# A nanobody at the surface of a VapC toxin

Let us begin with a tyrosine. It was the only aromatic residue at our site, offering a ring to lean on and a hydroxyl for hydrogen bonding among leucines, alanines and charged side chains. It belonged to our target, a VapC family toxin from a type II toxin-antitoxin system of Ferrovibrio sp. Every structure and effect here was predicted, and none rests on a binding measurement.

The target: MLPDFVLDASVAVAWCFGDERNQVLDNLEATLSERTAWVPVHWHGEVLNALYMTERRGRLDPARWPLLLKQLARYPLADDDGLPAMTSRAALDLARQYRLTVYDAAYLELALRRGLPLASLDNALVAAARAAGVETLL

The starting nanobody: QVQLQESGGGLVQPGGSLRLSCAASGSISSILTVGWYRQAPGKQREPVAISTKTGLPLYAEPVKGRFTISRDNAQNKVYLQMNSLKPEDTAVYYCWLKLRGESYPSWGQGTQVTVSS

Predicted structure:
Amino acid sequence: MLPDFVLDASVAVAWCFGDERNQVLDNLEATLSERTAWVPVHWHGEVLNALYMTERRGRLDPARWPLLLKQLARYPLADDDGLPAMTSRAALDLARQYRLTVYDAAYLELALRRGLPLASLDNALVAAARAAGVETLL
Amino acid sequence: QVQLQESGGGLVQPGGSLRLSCAASGSISSILTVGWYRQAPGKQREPVAISTKTGLPLYAEPVKGRFTISRDNAQNKVYLQMNSLKPEDTAVYYCWLKLRGESYPSWGQGTQVTVSS
Repeated sequence: MLPDFVLDASVAVAWCFGDERNQVLDNLEATLSERTAWVPVHWHGEVLNALYMTERRGRLDPARWPLLLKQLARYPLADDDGLPAMTSRAALDLARQYRLTVYDAAYLELALRRGLPLASLDNALVAAARAAGVETLL
Repeated sequence: QVQLQESGGGLVQPGGSLRLSCAASGSISSILTVGWYRQAPGKQREPVAISTKTGLPLYAEPVKGRFTISRDNAQNKVYLQMNSLKPEDTAVYYCWLKLRGESYPSWGQGTQVTVSS
């Protein structure tokens, strides 16, 4: 069985656009039939906001929304159920240590707490993950 | 495969101290992260302390300032210094570590800590 992993919004957004895909991203998406992707509480809003900003810039056809929402809803996600006050304090500590936003540090905190690898296209988050001892899939 | 063995648990009075050790043996590749978890009777296993590869350790709020995680990479050992112990700290304490390339962390068998008068 493939291990679960922490999914950054950047990867999910990339899966929504053909010109952002490559073999590695396609292979990772295909493995979701055999594994669960873990996401922090804010992930859903982060993904929708990124897609909406792409629409506002004229690079996403509004007619695609029904298919995109269906695609996103089919991913096998596990929402993080950690205690918000405890996980938020740890995320803030990590944000300070690795010079991340608190939003990005929440991905790192989740990966550390569950011992899972991280999938992200954000270079700063990937660098921080490797420095902290979290394996990266991309 | 790596084997983890905890030691140093026992019975201690409130306000006392214990030092837990975790010795790693077997096929030890590059250690990425190490930590301690605990499980009280009837509760879920919960994180206590995580030592990242770089940076400062992370601690659960109930133990912050009282517990200190450290490691000796030359001897492949991980420690948890527990000061100012409270009855609420009573649990089985598990060592864990994540090796490079492993799908999931490796766990020890646990050591009992009991804080009681």

Numbering runs sequentially along each chain, without an antibody scheme. That tyrosine was the target's Y98, and the nanobody met it with CDR2. The binder's framework lay against the target's R89, D93 and R113, CDR1 beside its G133, and CDR3 between its P3 and E135. A script chose the mutations, all in the binder, and each variant faced the best design so far, the incumbent.

## E102→Y and S103→M

First, E102→Y with S103→M: predicted binding fell sharply. In CDR3, E102 had grazed the target's E135, and S103 had rested on its P3. The variant could not be placed reliably on the toxin. Two bulkier side chains may have crowded the loop, though their effects could not be separated.

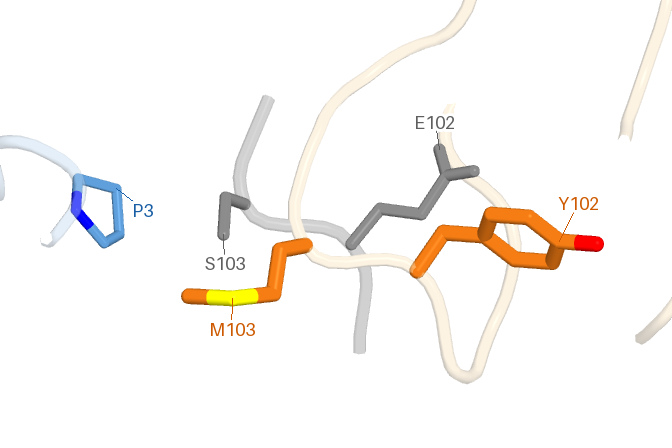
S103→M and E102→Y overlaid on the earlier pose near the target's P3, with old side chains gray, new ones orange and target residues blue. Throughout, dashed lines are the polar contacts of just the one model drawn; only those that persist from model to model count as bonds in the text.

## Y104→E

With the incumbent as the baseline, Y104→E greatly lowered predicted affinity. This CDR3 tyrosine had lain against the target's P3, and without it no dependable complex emerged. Aromatic rings pair well with proline. Glutamate probably sacrificed that fit while bringing a negative charge near the target's D4.

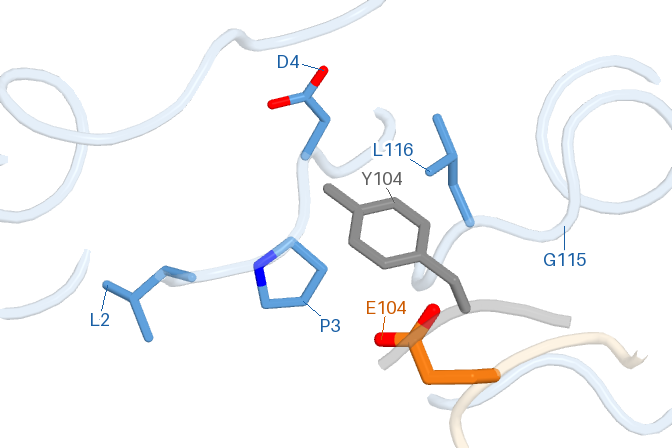
Y104→E with the target's L2, P3, D4, G115 and L116.

## I50→G

The binder with I50→G was expected to bind far less avidly than the incumbent. I50, in CDR2, had only brushed the target's L112 and R113, yet the variant's docking became uncertain. So light a contact hardly explained the loss. Perhaps the isoleucine also supported the nanobody's own binding face.

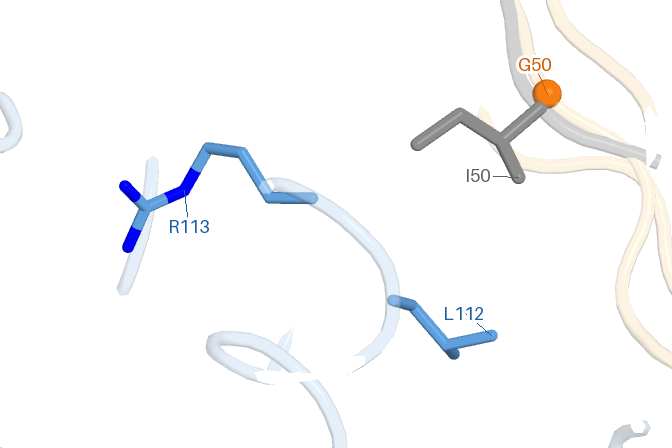
I50→G overlaid on the earlier pose, by the target's L112 and R113.

## S103→G

Next, S103→G: predicted binding rose greatly, making this the incumbent. Serine had pressed on the target's P3, whereas glycine skimmed P3, G115, L116 and P117. The binder's K98 gained a hydrogen bond to the target's G115 backbone, and its P62 met the target's M86, although its E61 came near the target's like-charged D93. Removing the side chain plausibly let CDR3 settle more comfortably.

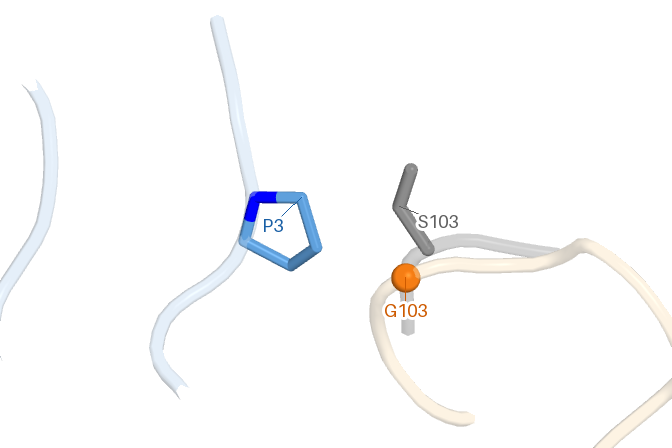
S103→G beside the target's P3.

## T33→P and L56→F

Against that new baseline, T33→P with L56→F cut predicted affinity steeply. T33, in CDR1, had touched the target's G133, and the backbone of L56, in CDR2, had hydrogen-bonded to its Q97. The variant found no convincing position. Proline restricts the backbone and phenylalanine adds bulk, so either was a suspect at this point.

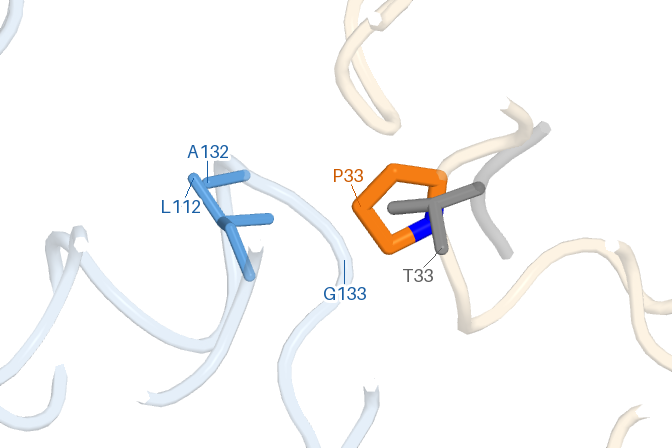
T33→P overlaid on the earlier pose, by the target's L112, A132 and G133.

## T33→P and E102→A

The binder with T33→P and E102→A was predicted to bind much less avidly than the incumbent. With no trustworthy complex, neither the contact from position 33 to the target's G133 nor the faint one from 102 to its E135 could be followed. Suspicion grew around the shared proline, which lacks a backbone amide hydrogen and may have distorted CDR1.

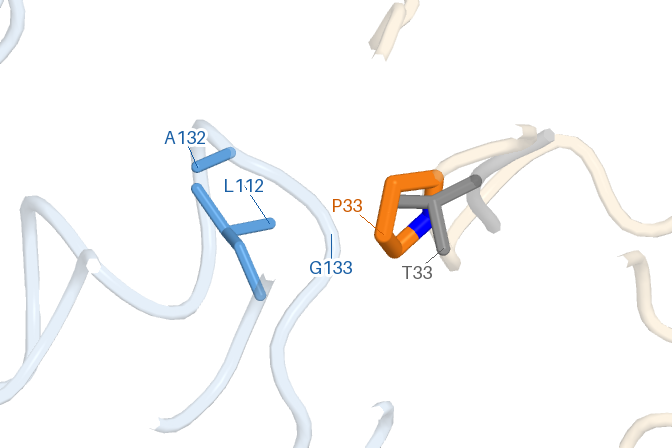
T33→P overlaid on the earlier pose, near the target's L112, A132 and G133.

## I50→L, L56→R and Y104→S

For I50→L, L56→R and Y104→S together, predicted binding dropped heavily. In the incumbent, Y104 lay against the target's P3 and L116 and hydrogen-bonded to both the backbone and side chain of its D4. Serine could hardly span all that. But the CDR2 residues beside the target's L112 and Q97 changed too, so the unreliable docking had no single identifiable cause.

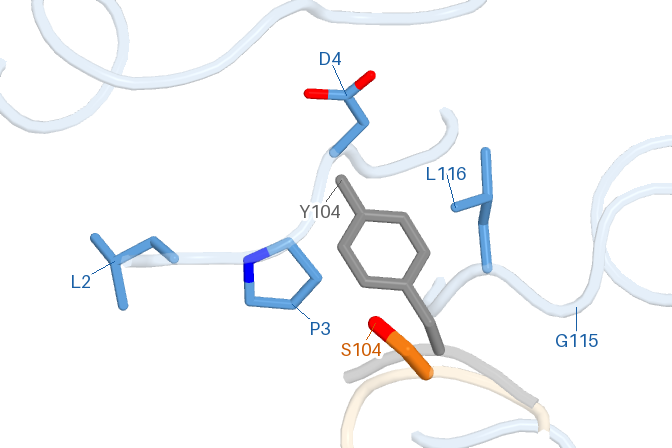
Y104→S with the target's L2, P3, D4, G115 and L116.

## G55→Y and G103→D

Relative to the incumbent, G55→Y with G103→D lowered predicted affinity by a wide margin. G55, in CDR2, had sat lightly by the target's Q97 and Y98, and G103 by its P3 and G115 to P117. No credible arrangement remained. Glycine permits tight turns and close approaches, and either replacement may have denied its loop that freedom.

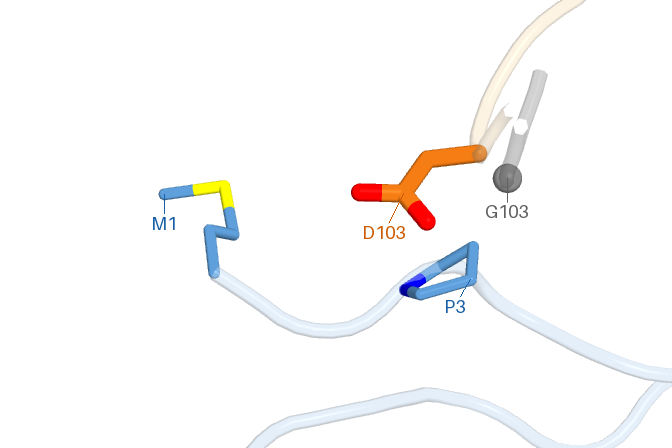
G103→D near the target's M1 and P3.

## L56→F

The binder with L56→F alone was expected to bind about as avidly as the incumbent, which stayed in place. Phenylalanine kept the backbone hydrogen bond to the target's Q97 and added packing against that residue, to no clear benefit. Since the ring was tolerated, the earlier loss with T33→P pointed more firmly to proline.

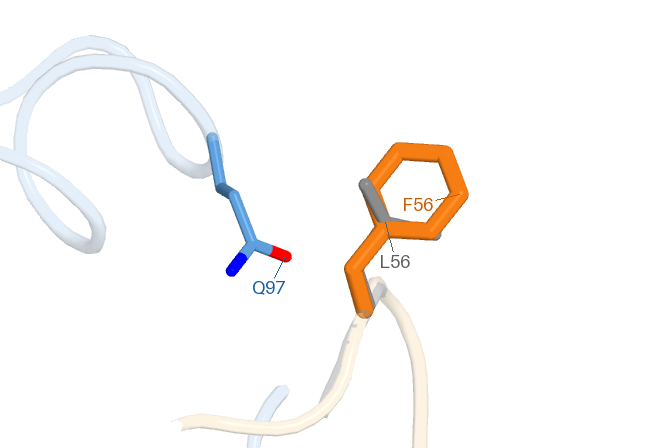
L56→F beside the target's Q97.

## T33→P and T54→D

Now T33→P with T54→D: predicted binding went far down. T54, in CDR2, had hydrogen-bonded through both backbone and side chain to the target's Y98 and the backbone of its A131. The variant had no well-defined place on the toxin. Aspartate could have altered that network, but with proline again beside the target's G133, we learned little about it.

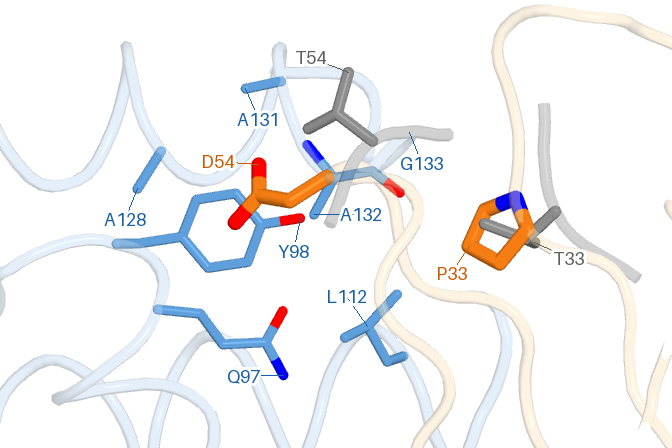
T54→D and T33→P overlaid on the earlier pose, by the target's Y98, L112, A131 and G133.

## T33→P, T54→D and L56→F

With the same baseline, T33→P, T54→D and L56→F greatly reduced predicted affinity. Docking was again too uncertain to trace the old contacts with the target's G133, Y98, A131 and Q97. Phenylalanine offered no rescue, as one might expect if the trouble lay in the CDR1 backbone.

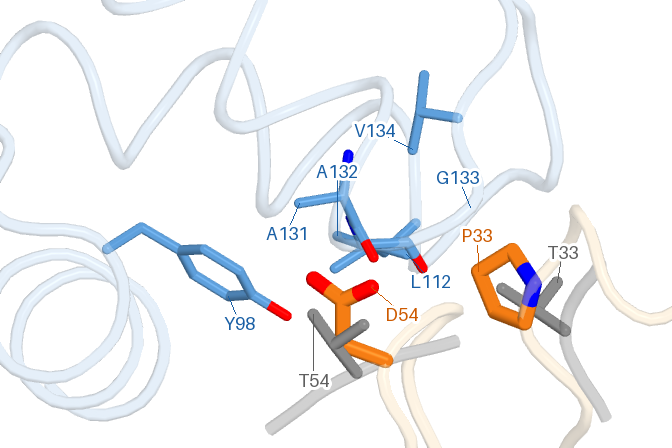
T54→D and T33→P overlaid on the earlier pose, near the target's Y98, A131, A132 and G133.

## T52→E and W96→L

The binder with T52→E and W96→L was predicted to hold the target far less avidly than the incumbent. T52, in CDR2, had nestled against the target's L112 and A132, and W96, in CDR3, against its G115. No reliable complex formed in the model. A charge on that nonpolar patch, the loss of tryptophan's broad ring, or both could have been responsible.

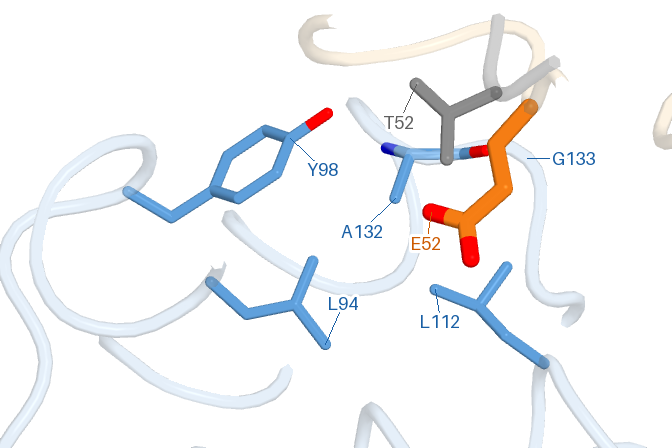
T52→E overlaid on the earlier pose, among the target's L94, Y98, L112 and A132.

## K53→I and T54→P

With K53→I and T54→P, predicted binding fell a long way. These CDR2 neighbors had paired backbone to backbone with the target's A132 and A131, respectively. The variant could not be positioned with confidence. Proline cannot donate a hydrogen bond and may have broken the pairing, though a branched isoleucine next door could also have interfered.

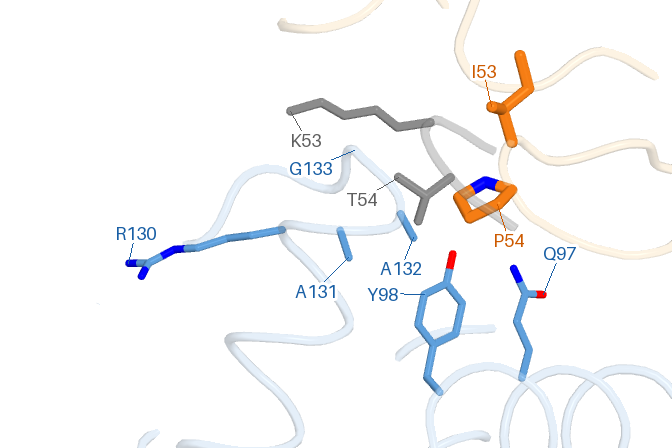
T54→P and K53→I with the target's Y98, A131, A132 and G133.

## L56→F and E102→A

Compared with the incumbent, L56→F with E102→A raised predicted affinity, and both mutations were carried forward. F56 again lay on the target's Q97 and kept its backbone hydrogen bond. A102, like the glutamate before it, only grazed the target's E135. Because L56→F alone had been neutral, alanine seemed to make the difference, alone or with the ring, perhaps by removing repulsion between two glutamates.

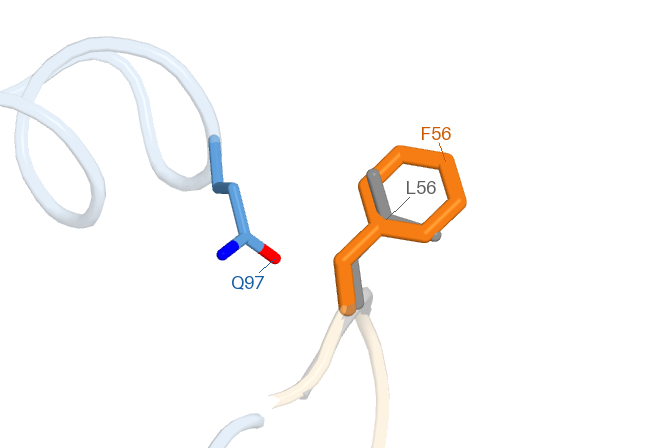
L56→F next to the target's Q97.

## S30→D, T54→D and P57→K

The binder with S30→D, T54→D and P57→K was expected to bind more avidly than the incumbent, and replaced it. Position 30 in CDR1 and position 57 in CDR2 had no steady target contact before or after. D54 made fewer hydrogen bonds than threonine, but kept one to the target's Y98, packed against that tyrosine and preserved the backbone pairing with its A131.

Nearby, the binder's T52 gained a hydrogen bond to the target's Y98, while its K53 stopped packing against the target's A132. The binder's F56 gave up its hydrogen bond to the target's Q97 and spread onto D93 and L94. CDR2 seemed to have resettled, though no one mutation could take the credit. Aspartate at 54 was evidently acceptable here, without proline at 33.

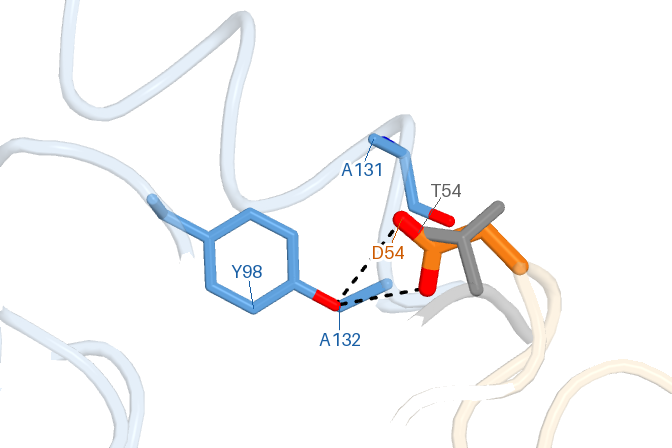
T54→D with the target's Y98, A131 and A132.

## K98→R and G103→I

Then K98→R with G103→I: predicted binding dropped sharply. The binder's K98, in CDR3, had formed a salt bridge with the target's E135. Now the whole nanobody shifted, with R98 pairing with the target's D122 and I103 meeting its A50. The binder's Y104 lost the target's P3 and D4 backbone. Bulk at 103 may have dislodged the loop, but arginine's role could not be excluded.

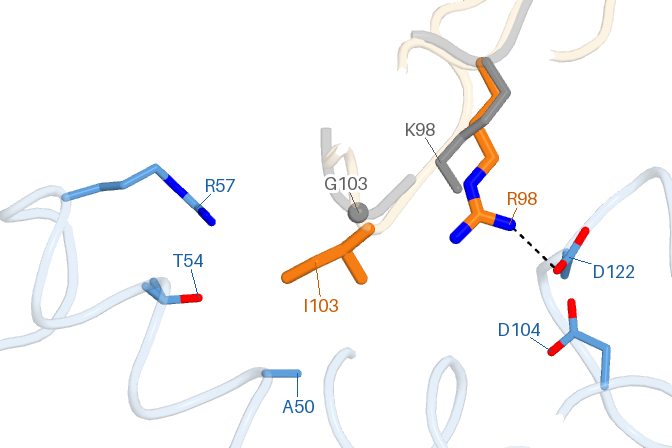
G103→I and K98→R, with the old binder overlaid on the new pose, near the target's A50 and D122.

## T33→H

With the incumbent as the baseline, T33→H left predicted affinity about level and was not kept. Histidine retained the contact with the target's G133 and reached its L112, while the binder's K53 regained packing against the target's A132. Position 33 thus had room for a ring, suggesting that proline's problem had been its backbone.

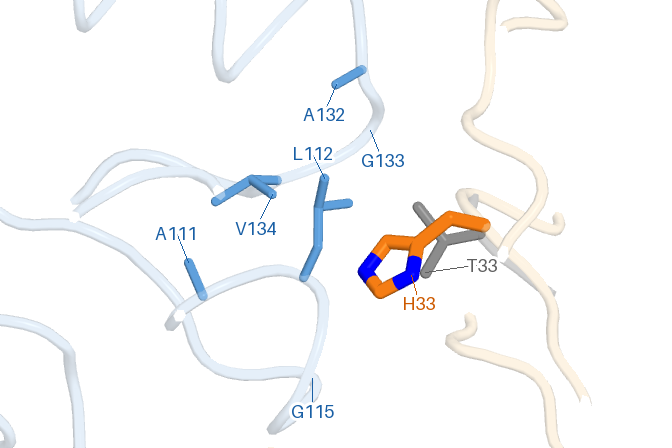
T33→H among the target's L112, G115, A132 and G133.

## What the target wanted

The best design carried S30→D, T54→D, L56→F, P57→K, E102→A and S103→G. It had a confidently modelled interface and far better predicted binding than the start.

Its sequence: QVQLQESGGGLVQPGGSLRLSCAASGSISDILTVGWYRQAPGKQREPVAISTKDGFKLYAEPVKGRFTISRDNAQNKVYLQMNSLKPEDTAVYYCWLKLRGAGYPSWGQGTQVTVSS

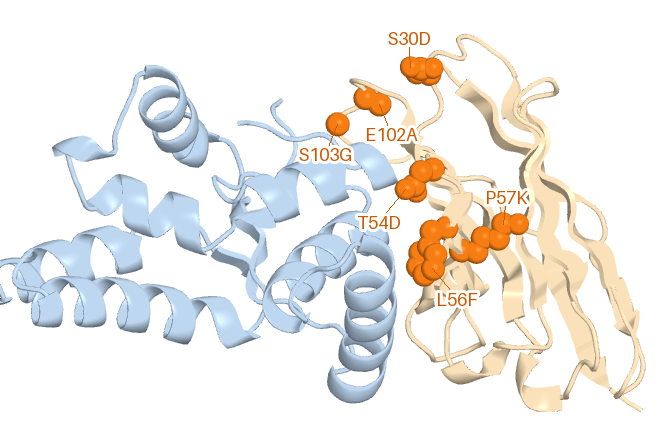
The final complex, with the target pale blue, the binder pale orange and side chains that differ from the start as orange spheres.

Return to our tyrosine. The predictions favored a CDR2 with short hydrogen-bonding side chains at 52 and 54 facing the target's Y98, and the backbone of 53 and 54 paired with the target's A132 and A131. Around these sat hydrophobic binder residues: I50 on the target's L112, and F56 and L58 on its L94.

In CDR3, they favored glycine at 103, the clearest single gain, and tyrosine at 104 against the target's P3, D4 and L116. Near the target's E135, the preferred design had a small, uncharged residue at 102 and a salt-bridging lysine at 98. The framework contributed Y37 and P47 against the target's R113, and K64 paired with its D93, though these were never varied.

The predictions argued most directly against glycine at binder position 50 and glutamate at 104. Proline at 33 or 54, glutamate at 52, and larger side chains at 55 or 103 also looked worth avoiding, with the caution that each was tried only alongside other mutations.